Designing a minibinder against a HicB family antitoxin from Parasutterella

This site on the Parasutterella HicB family antitoxin mixes nonpolar side chains, on strands and a helix, with charged lysine, arginine and glutamate residues. A binder has to cover the nonpolar surface without stripping water from charges that are left with no partner.

Target sequence: MEFSMFTYPAKITKDGDFFLVSFRDFYGNEPVTQGQTYEEALSMASDWLLSEATIALDDKEKLPKASPAKKGEVLIRMPLSAQIKLRLLYEMIDQSVSGSELARRMNIKRPSVQNIIKADHATKIDTLQRAFNALGKELVVELR

Starting minibinder, 63 residues: SEIEEFLEEVQEEDPGTPVLAEYGYRYFHAYLDDDGEPVFFDGQTMKKITEDEFREKAERALQ

In silico complex, binder last:
């Protein structure tokens, strides 16, 4: 499983006293966040991307497809826990498996599945594995 | 080496324009500050790192 699908290119442009951040895959060149320093803008880019992931999980919708970085862009990532939950959501969407159906397969109550796919809910790794197993998939461990 | 090629690319770019380095599943970027000195960032932590830290991490990623 490649987690690079949840790493997005961003452009950070100094404009007067601020560093503006845009994500080409989301809103083109329109700035979505900013910082007063480059490092702050980079942190705000990460926070913004995580917020978009949180919304996507809540709305049960896929994020835009991530593009390769172009010259002058940098790559922004989100926490691994958010990436794994997005991957689970994408698999449910791709298989047309609802939260109710996933709950039935896992023999758990429906609200418990909603918590599994919430970005800010602490979900044990073994619970995530059970969810993927219920979709006929398996999380594997690889270090690179 | 790939690291020296990256450092040369950074030195050739306009100040403030980042150059991205991707080594396997690790990525970094750097830009020249107004004094012409490179500033490095670790894409994994999103934090500024020193040149020595960059070299160590990049060499490890290339092994």
């Amino acid at each position: 499983m490649e987690f690079s699908m949840f790493t997005y290119p961003a452009k950070i442009t100094k404009d007067g006293d601020f560093f503006l951040v845009s994500f080409r895959d989301f809103y083109g060149n329109e700035p979505v966040t900013q910082g007063q320093t480059y490092e702050e803008a980079l942190s705000m880019a990460s926070d913004w991307l995580l917020s978009e992931a949180t919304i996507a999980l809540d709305d049960k919708e896929k994020l835009p497809k991530a593009s390769p970085a172009k010259k002058g862009e940098v790559l922004i990532r989100m926490p691994l826990s958010a990436q794994i939950k997005l991957r689970l959501l994408y698999e449910m969407i791709d298989q047309s498996v609802s939260g109710s159906e996933l709950a039935r397969r896992m023999n758990i109550k429906r609200p418990s599945v909603q918590n599994i796919i919430k970005a800010d809910h602490a979900t044990k790794i073994d619970t995530l594995q059970r969810a993927f197993n219920a979709l006929g998939k398996e999380l594997v461990v690889e270090l690179r | 080496s790939e690291i020296e090629e990256f450092l040369e690319e950074v030195q050739e770019e306009d100040p403030g324009t980042p150059v991205l380095a991707e080594y396997g599943y690790r990525y970094f970027h750097a830009y020249l500050d107004d004094d012409g000195e490179p500033v490095f960032f670790d894409g994994q932590t999103m934090k500024k790192i020193t040149e020595d830290e960059f070299r160590e991490k990049a060499e490890r990623a290339l092994q």

All structures and binding effects described here are computed, not measured.

At the start, binder residues P18, L20, Y27 and M46 lie along the target stretch from G72 to R77, while binder H29, Y31 and F41 meet the target helix carrying Y38 and L42. Each step makes one or more mutations in the template, meaning the best design so far. Mutations are always in the binder, and target residues are labeled as such.

1. H29E is predicted to diminish binding sharply. The strand histidine hydrogen-bonds to target Y38 and rests against target Y38, L42 and V74, whereas the glutamate variant cannot be placed reliably. Burying a negative charge among these largely nonpolar neighbors is probably costly. The template keeps H29.

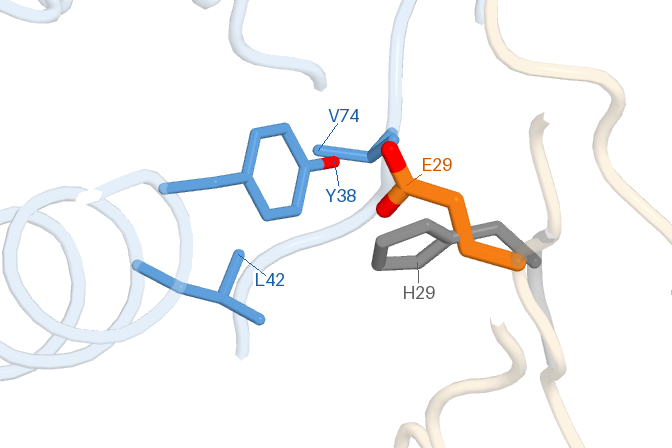
H29E overlaid on the template's pose, with the old side chain in gray, the new one in orange, and target Y38, L42 and V74 in blue. The close-ups each come from a single predicted structure, whose polar contacts are dashed; the text follows the consensus of the predictions, so the two can differ.

2. Y31W is disfavored by the calculation. The tyrosine, on the same strand as H29, leans against target Y38, and with tryptophan no dependable binding arrangement emerges. The larger ring system may fit poorly beside the target helix, and Y31 stays.

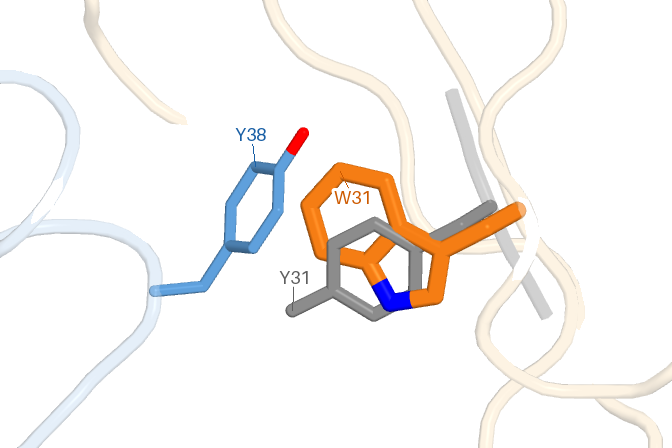
Y31W beside target Y38.

3. G16Y is predicted to boost binding greatly. The loop glycine has no lasting contact with the target, but tyrosine reaches target K14 and F19. A ring can lie against both a phenylalanine and the hydrocarbon stem of a lysine, which likely buries new surface. This variant becomes the template.

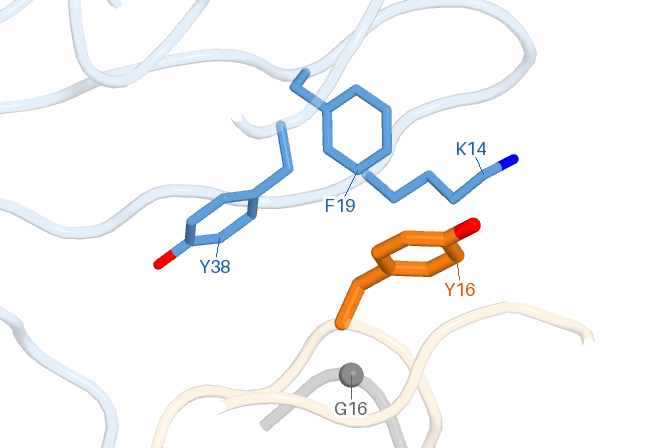
G16Y with target K14, F19 and Y38.

4. Y16L is expected to reduce affinity. Leucine still touches target K14 and F19, and elsewhere Y27 gains contact with target T7 and Q44 a hydrogen bond to target R77. These contacts do not explain the decline, though a flat ring may cover the patch better than a branched chain. Y16 is retained.

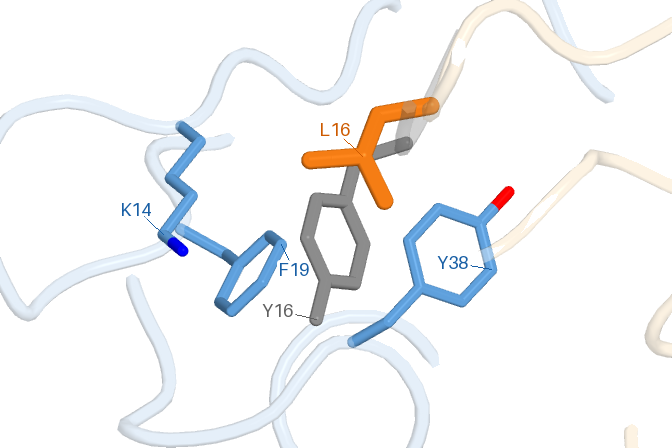
Y16L near target K14, F19 and Y38.

5. The calculation strongly disfavors M46K. The strand methionine sits against target L42 and I76; lysine leaves both to lie along target R77 and hydrogen-bond to its backbone. That bond apparently cannot repay the lost nonpolar packing, especially with two positive charges brought close. The template is unchanged.

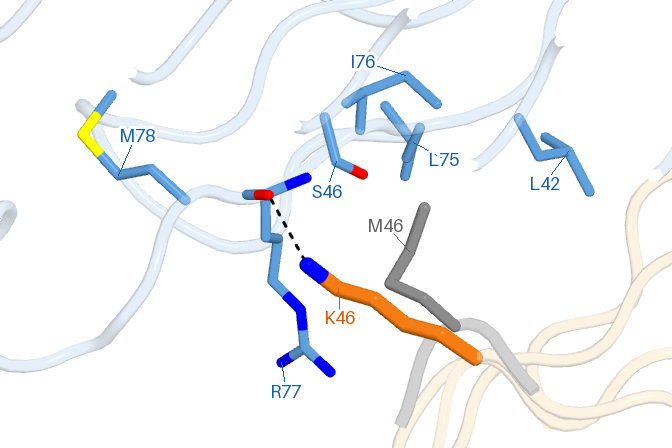
M46K among target L42, I76 and R77.

6. F41N is predicted to be neutral. The strand phenylalanine contacts target Y38, E39 and L42, while asparagine keeps target L42 and hydrogen-bonds to target E39. Y31 and K48 also engage that glutamate, and Y16 reaches target Y38. These gains may offset the missing ring, but the template keeps F41.

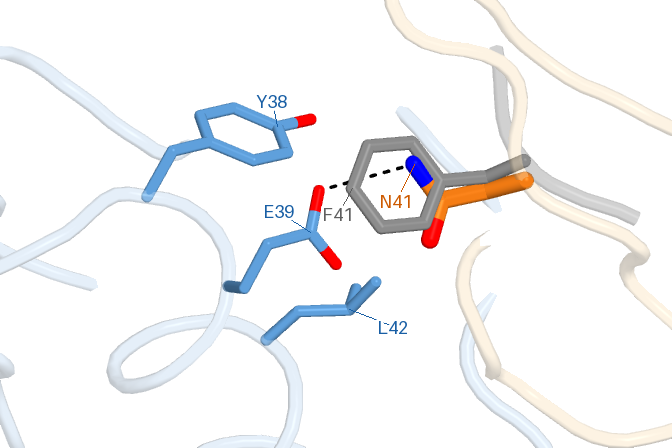
F41N facing target Y38, E39 and L42.

7. Together, Q11E, Y16G, Y25D and Q44N are predicted to be highly deleterious. Position 16 loses its packing against target K14 and F19. In another loop, D25 forms a salt bridge with target R144, where tyrosine made a hydrogen bond and also touched target M1. Helix position 11 has no stable contact, and position 44 still only grazes target R77. D34 gains a salt bridge to target K14 as E13 loses one to target K71. Step 3 makes the loss of Y16 a likely contributor, though the other effects cannot be separated. None is kept.

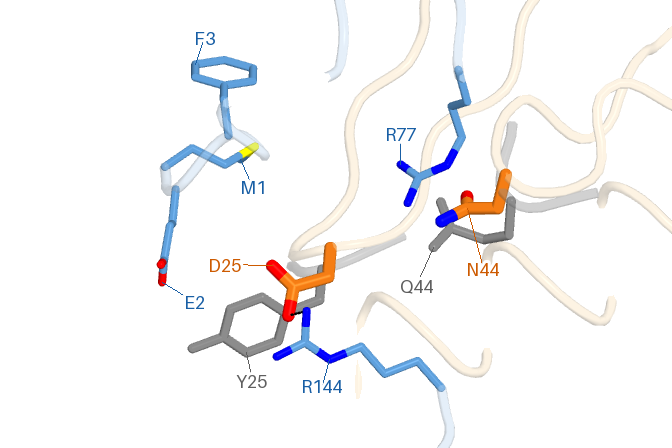
Y25D and Q44N with target M1, F3, R77 and R144.

8. The combination Y16V, Y25F, Q44G and K48I is expected to reduce affinity substantially. V16 contacts target K14, F19 and Y38, strand residue I48 makes fuller contact with target E39, and position 44 remains marginal. F25 stays against target R144 but loses the hydrogen bond and the contact with target M1. Replacing either tyrosine could matter, as could a more flexible loop at G44. The template stands.

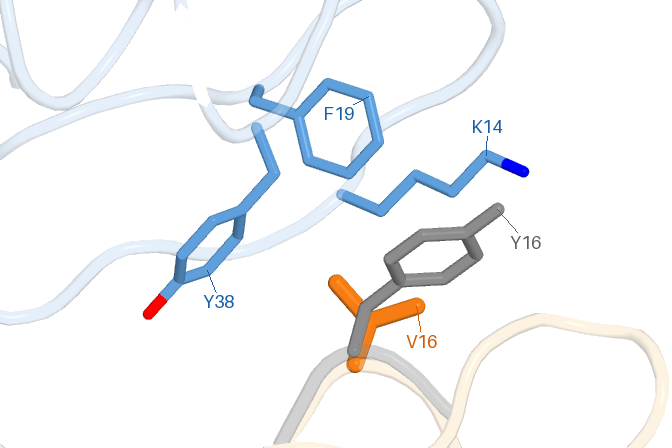
Y16V next to target K14, F19 and Y38.

9. As a group, A21R, Y25D, G43V and K57R are expected to enhance affinity. Loop residue V43 packs against target L75 and R77, where glycine hardly reached, and D25 pairs with the charge of target R144. Neither new arginine makes a lasting contact, and the design loses the E13 salt bridge and H29's packing with target Y38. The added nonpolar cover and new ion pair are plausible causes, but neither is isolated. All four mutations enter the template.

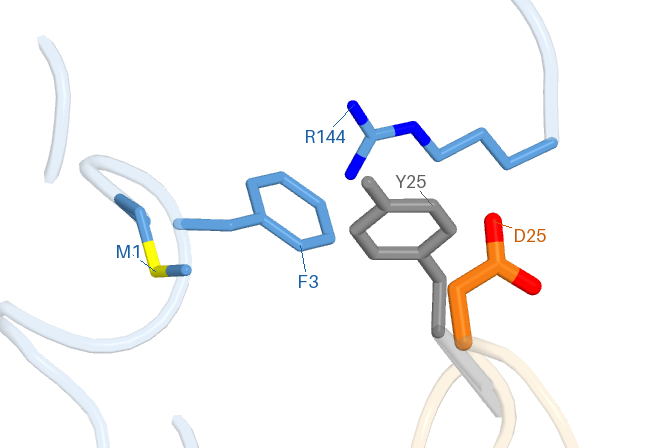
Y25D with target M1, F3 and R144.

10. Q44N is predicted to be beneficial. Glutamine only brushes target R77, whereas asparagine settles against target F3 and the residue makes a backbone hydrogen bond with target R77. The shorter side chain may let the loop sit closer, outweighing the loss of D25's salt bridge. N44 is carried forward. Both it and D25 were in step 7, so a disfavored group does not rule out its members.

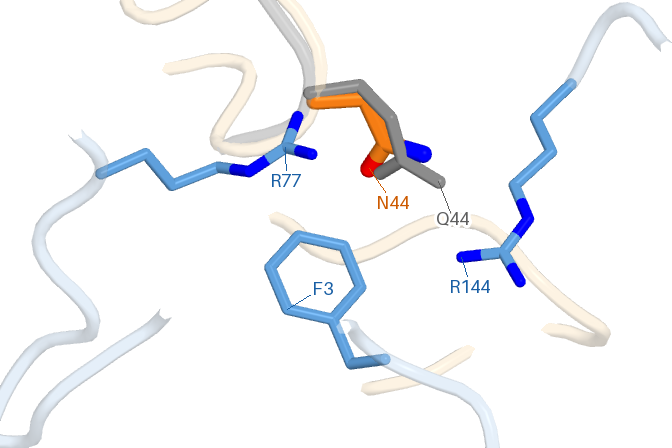
Q44N near target F3, R77 and R144.

11. L20F is predicted to diminish binding markedly. The strand leucine rests on target L75, but phenylalanine meets target A69 instead. The ring seems unable to occupy leucine's place, suggesting that shape matters here as well as hydrophobicity. L20 remains.

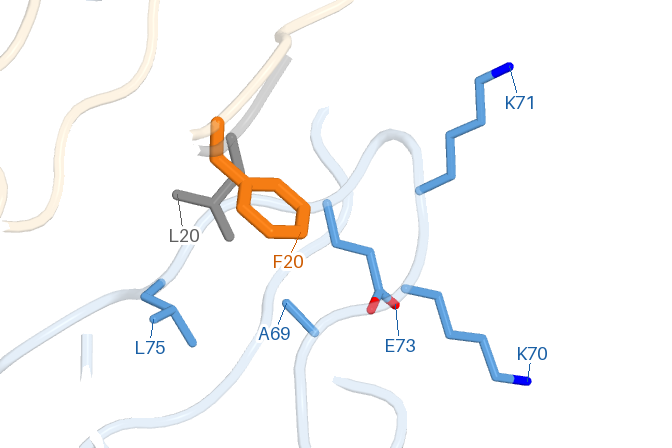
L20F with target A69, K71 and L75.

12. Y27F is expected to leave affinity essentially unchanged. Either ring on this strand contacts target F3 and L75, and phenylalanine also touches target M1 and E2. The ring appears to do the work, with little need for the hydroxyl. The template retains Y27.

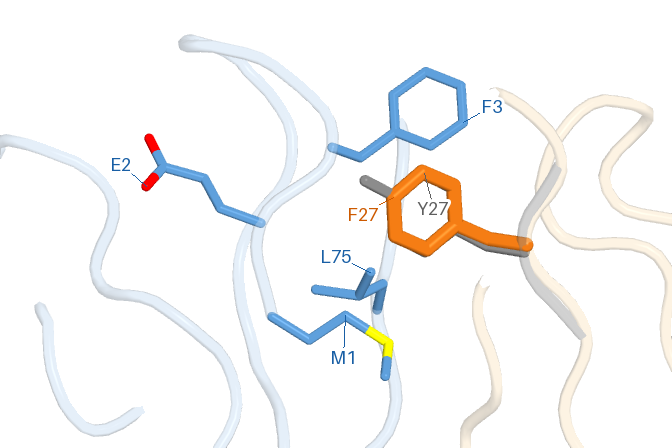
Y27F beside target M1, E2, F3 and L75.

13. The set Y16W, P18Y, H29M and M46Y is strongly disfavored by the calculation. The template residues span the site, touching target F19, V74, L42 and I76 among others, and the variant has no trustworthy docked structure. Enlarging three contact residues at once may crowd the interface, but no single mutation can be blamed. All are discarded.

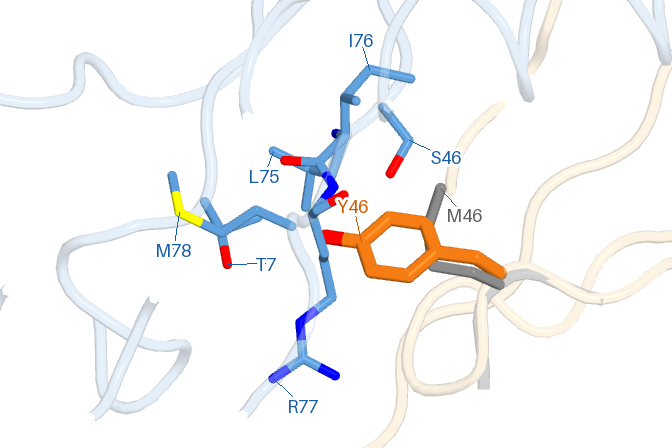
M46Y overlaid on the template's pose, near target S46, I76 and R77.

14. P18G is predicted to be deleterious. The loop proline fits against target G72 and V74, which glycine merely skims. Glycine probably sacrifices both nonpolar contact and loop rigidity, and a new contact between F41 and target E39 does not compensate. P18 stays.

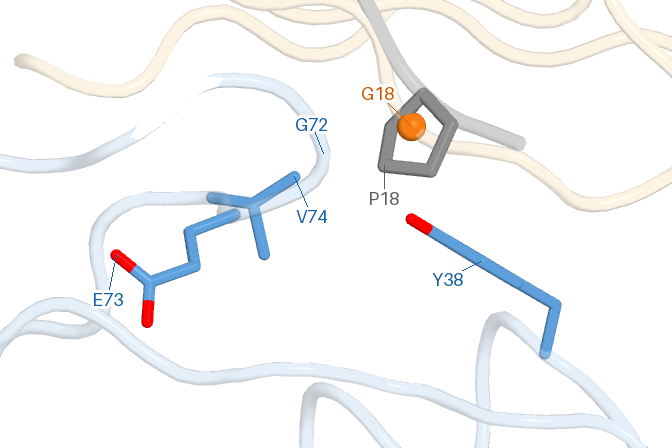
P18G with target Y38, G72 and V74.

15. Combining E13D, Y31F, F41T and M46Y is predicted to diminish binding severely. In the template, E13 scarcely reaches target K71, Y31 and F41 meet target Y38 and L42 respectively, and M46 lies against target I76 and R77. The variant's placement is too uncertain to assign contacts. M46Y is shared with step 13, which raises suspicion without isolating it. The template is kept.

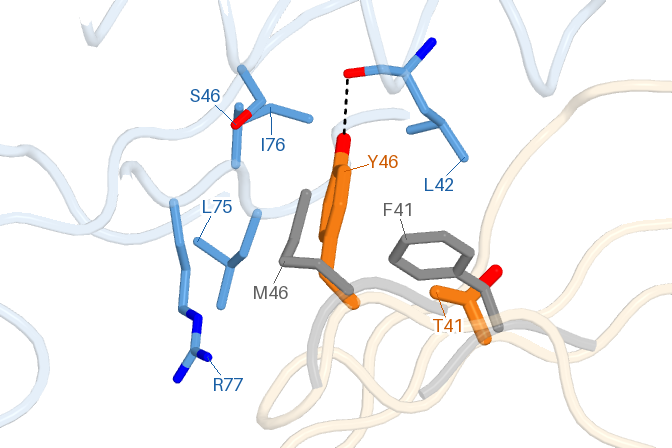
M46Y and F41T among target L42, S46, I76 and R77.

16. H29F is neither favored nor disfavored by the calculation. Both rings touch target L42 and V74. Set beside the glutamate of step 1, this suggests that an uncharged ring suits the position and that histidine's polar atoms are dispensable in this template. H29 is left in place.

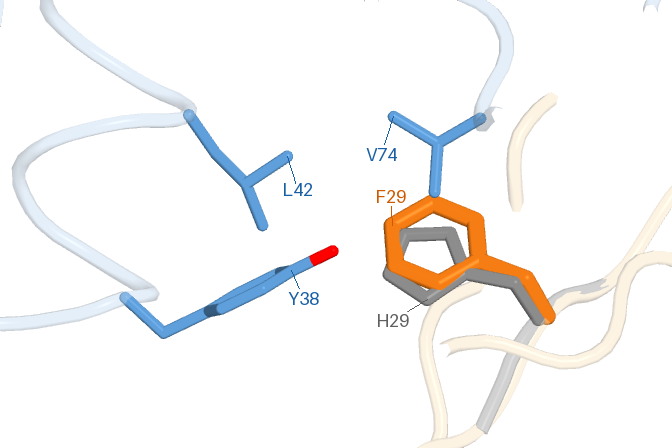
H29F facing target Y38, L42 and V74.

17. D25H is expected to reduce affinity. Histidine lies against target R144 as aspartate does, but neighboring R26 loses its contact with that arginine. Even without a salt bridge, aspartate's negative charge may help the two positive side chains approach each other. D25 is retained.

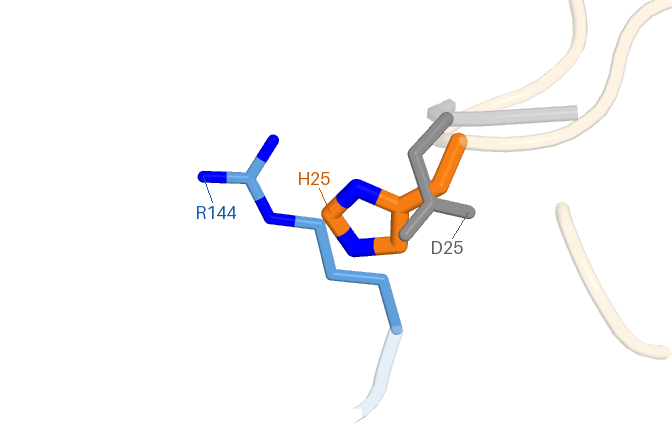
D25H beside target R144.

The best design overall comes from step 10 and carries G16Y, A21R, Y25D, G43V, Q44N and K57R. It is predicted to bind far better than the starting design, and its interface is modelled with confidence.

Final sequence: SEIEEFLEEVQEEDPYTPVLREYGDRYFHAYLDDDGEPVFFDVNTMKKITEDEFRERAERALQ

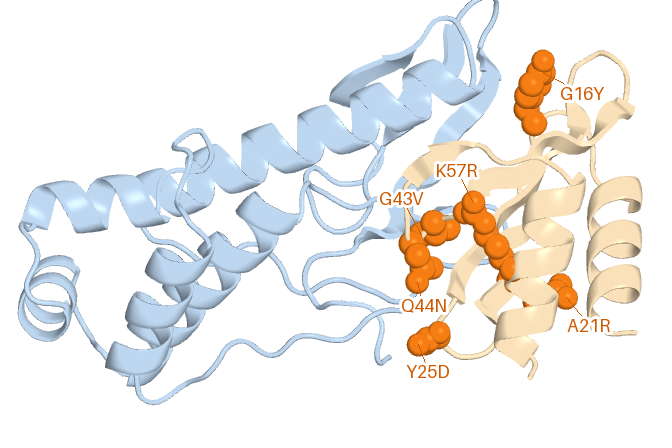
The final complex, with the target in pale blue, the binder in pale orange, and side chains that differ from the start as orange spheres.

Against this target, the predictions favor closely fitted nonpolar contacts: tyrosine at binder position 16 for target K14, F19 and Y38, proline at 18 for target G72 and V74, leucine at 20 for target L75, and methionine at 46 for target I76. Rings suit binder positions 27 (tyrosine or phenylalanine), 29 (histidine or phenylalanine) and 31 (tyrosine), while 41 accepts phenylalanine or asparagine.

Around these contacts, the predictions favor asparagine at 44, by target F3 and R77, and aspartate over histidine at 25, by target R144. Valine at 43 adds nonpolar cover, though its separate contribution is untested.

They argue against glutamate at 29 and lysine at 46, which bring charge to nonpolar surface, and against the extra bulk of phenylalanine at 20 or tryptophan at 31. Giving up the tyrosine ring at 16 or replacing the proline at 18 with glycine is also expected to reduce affinity.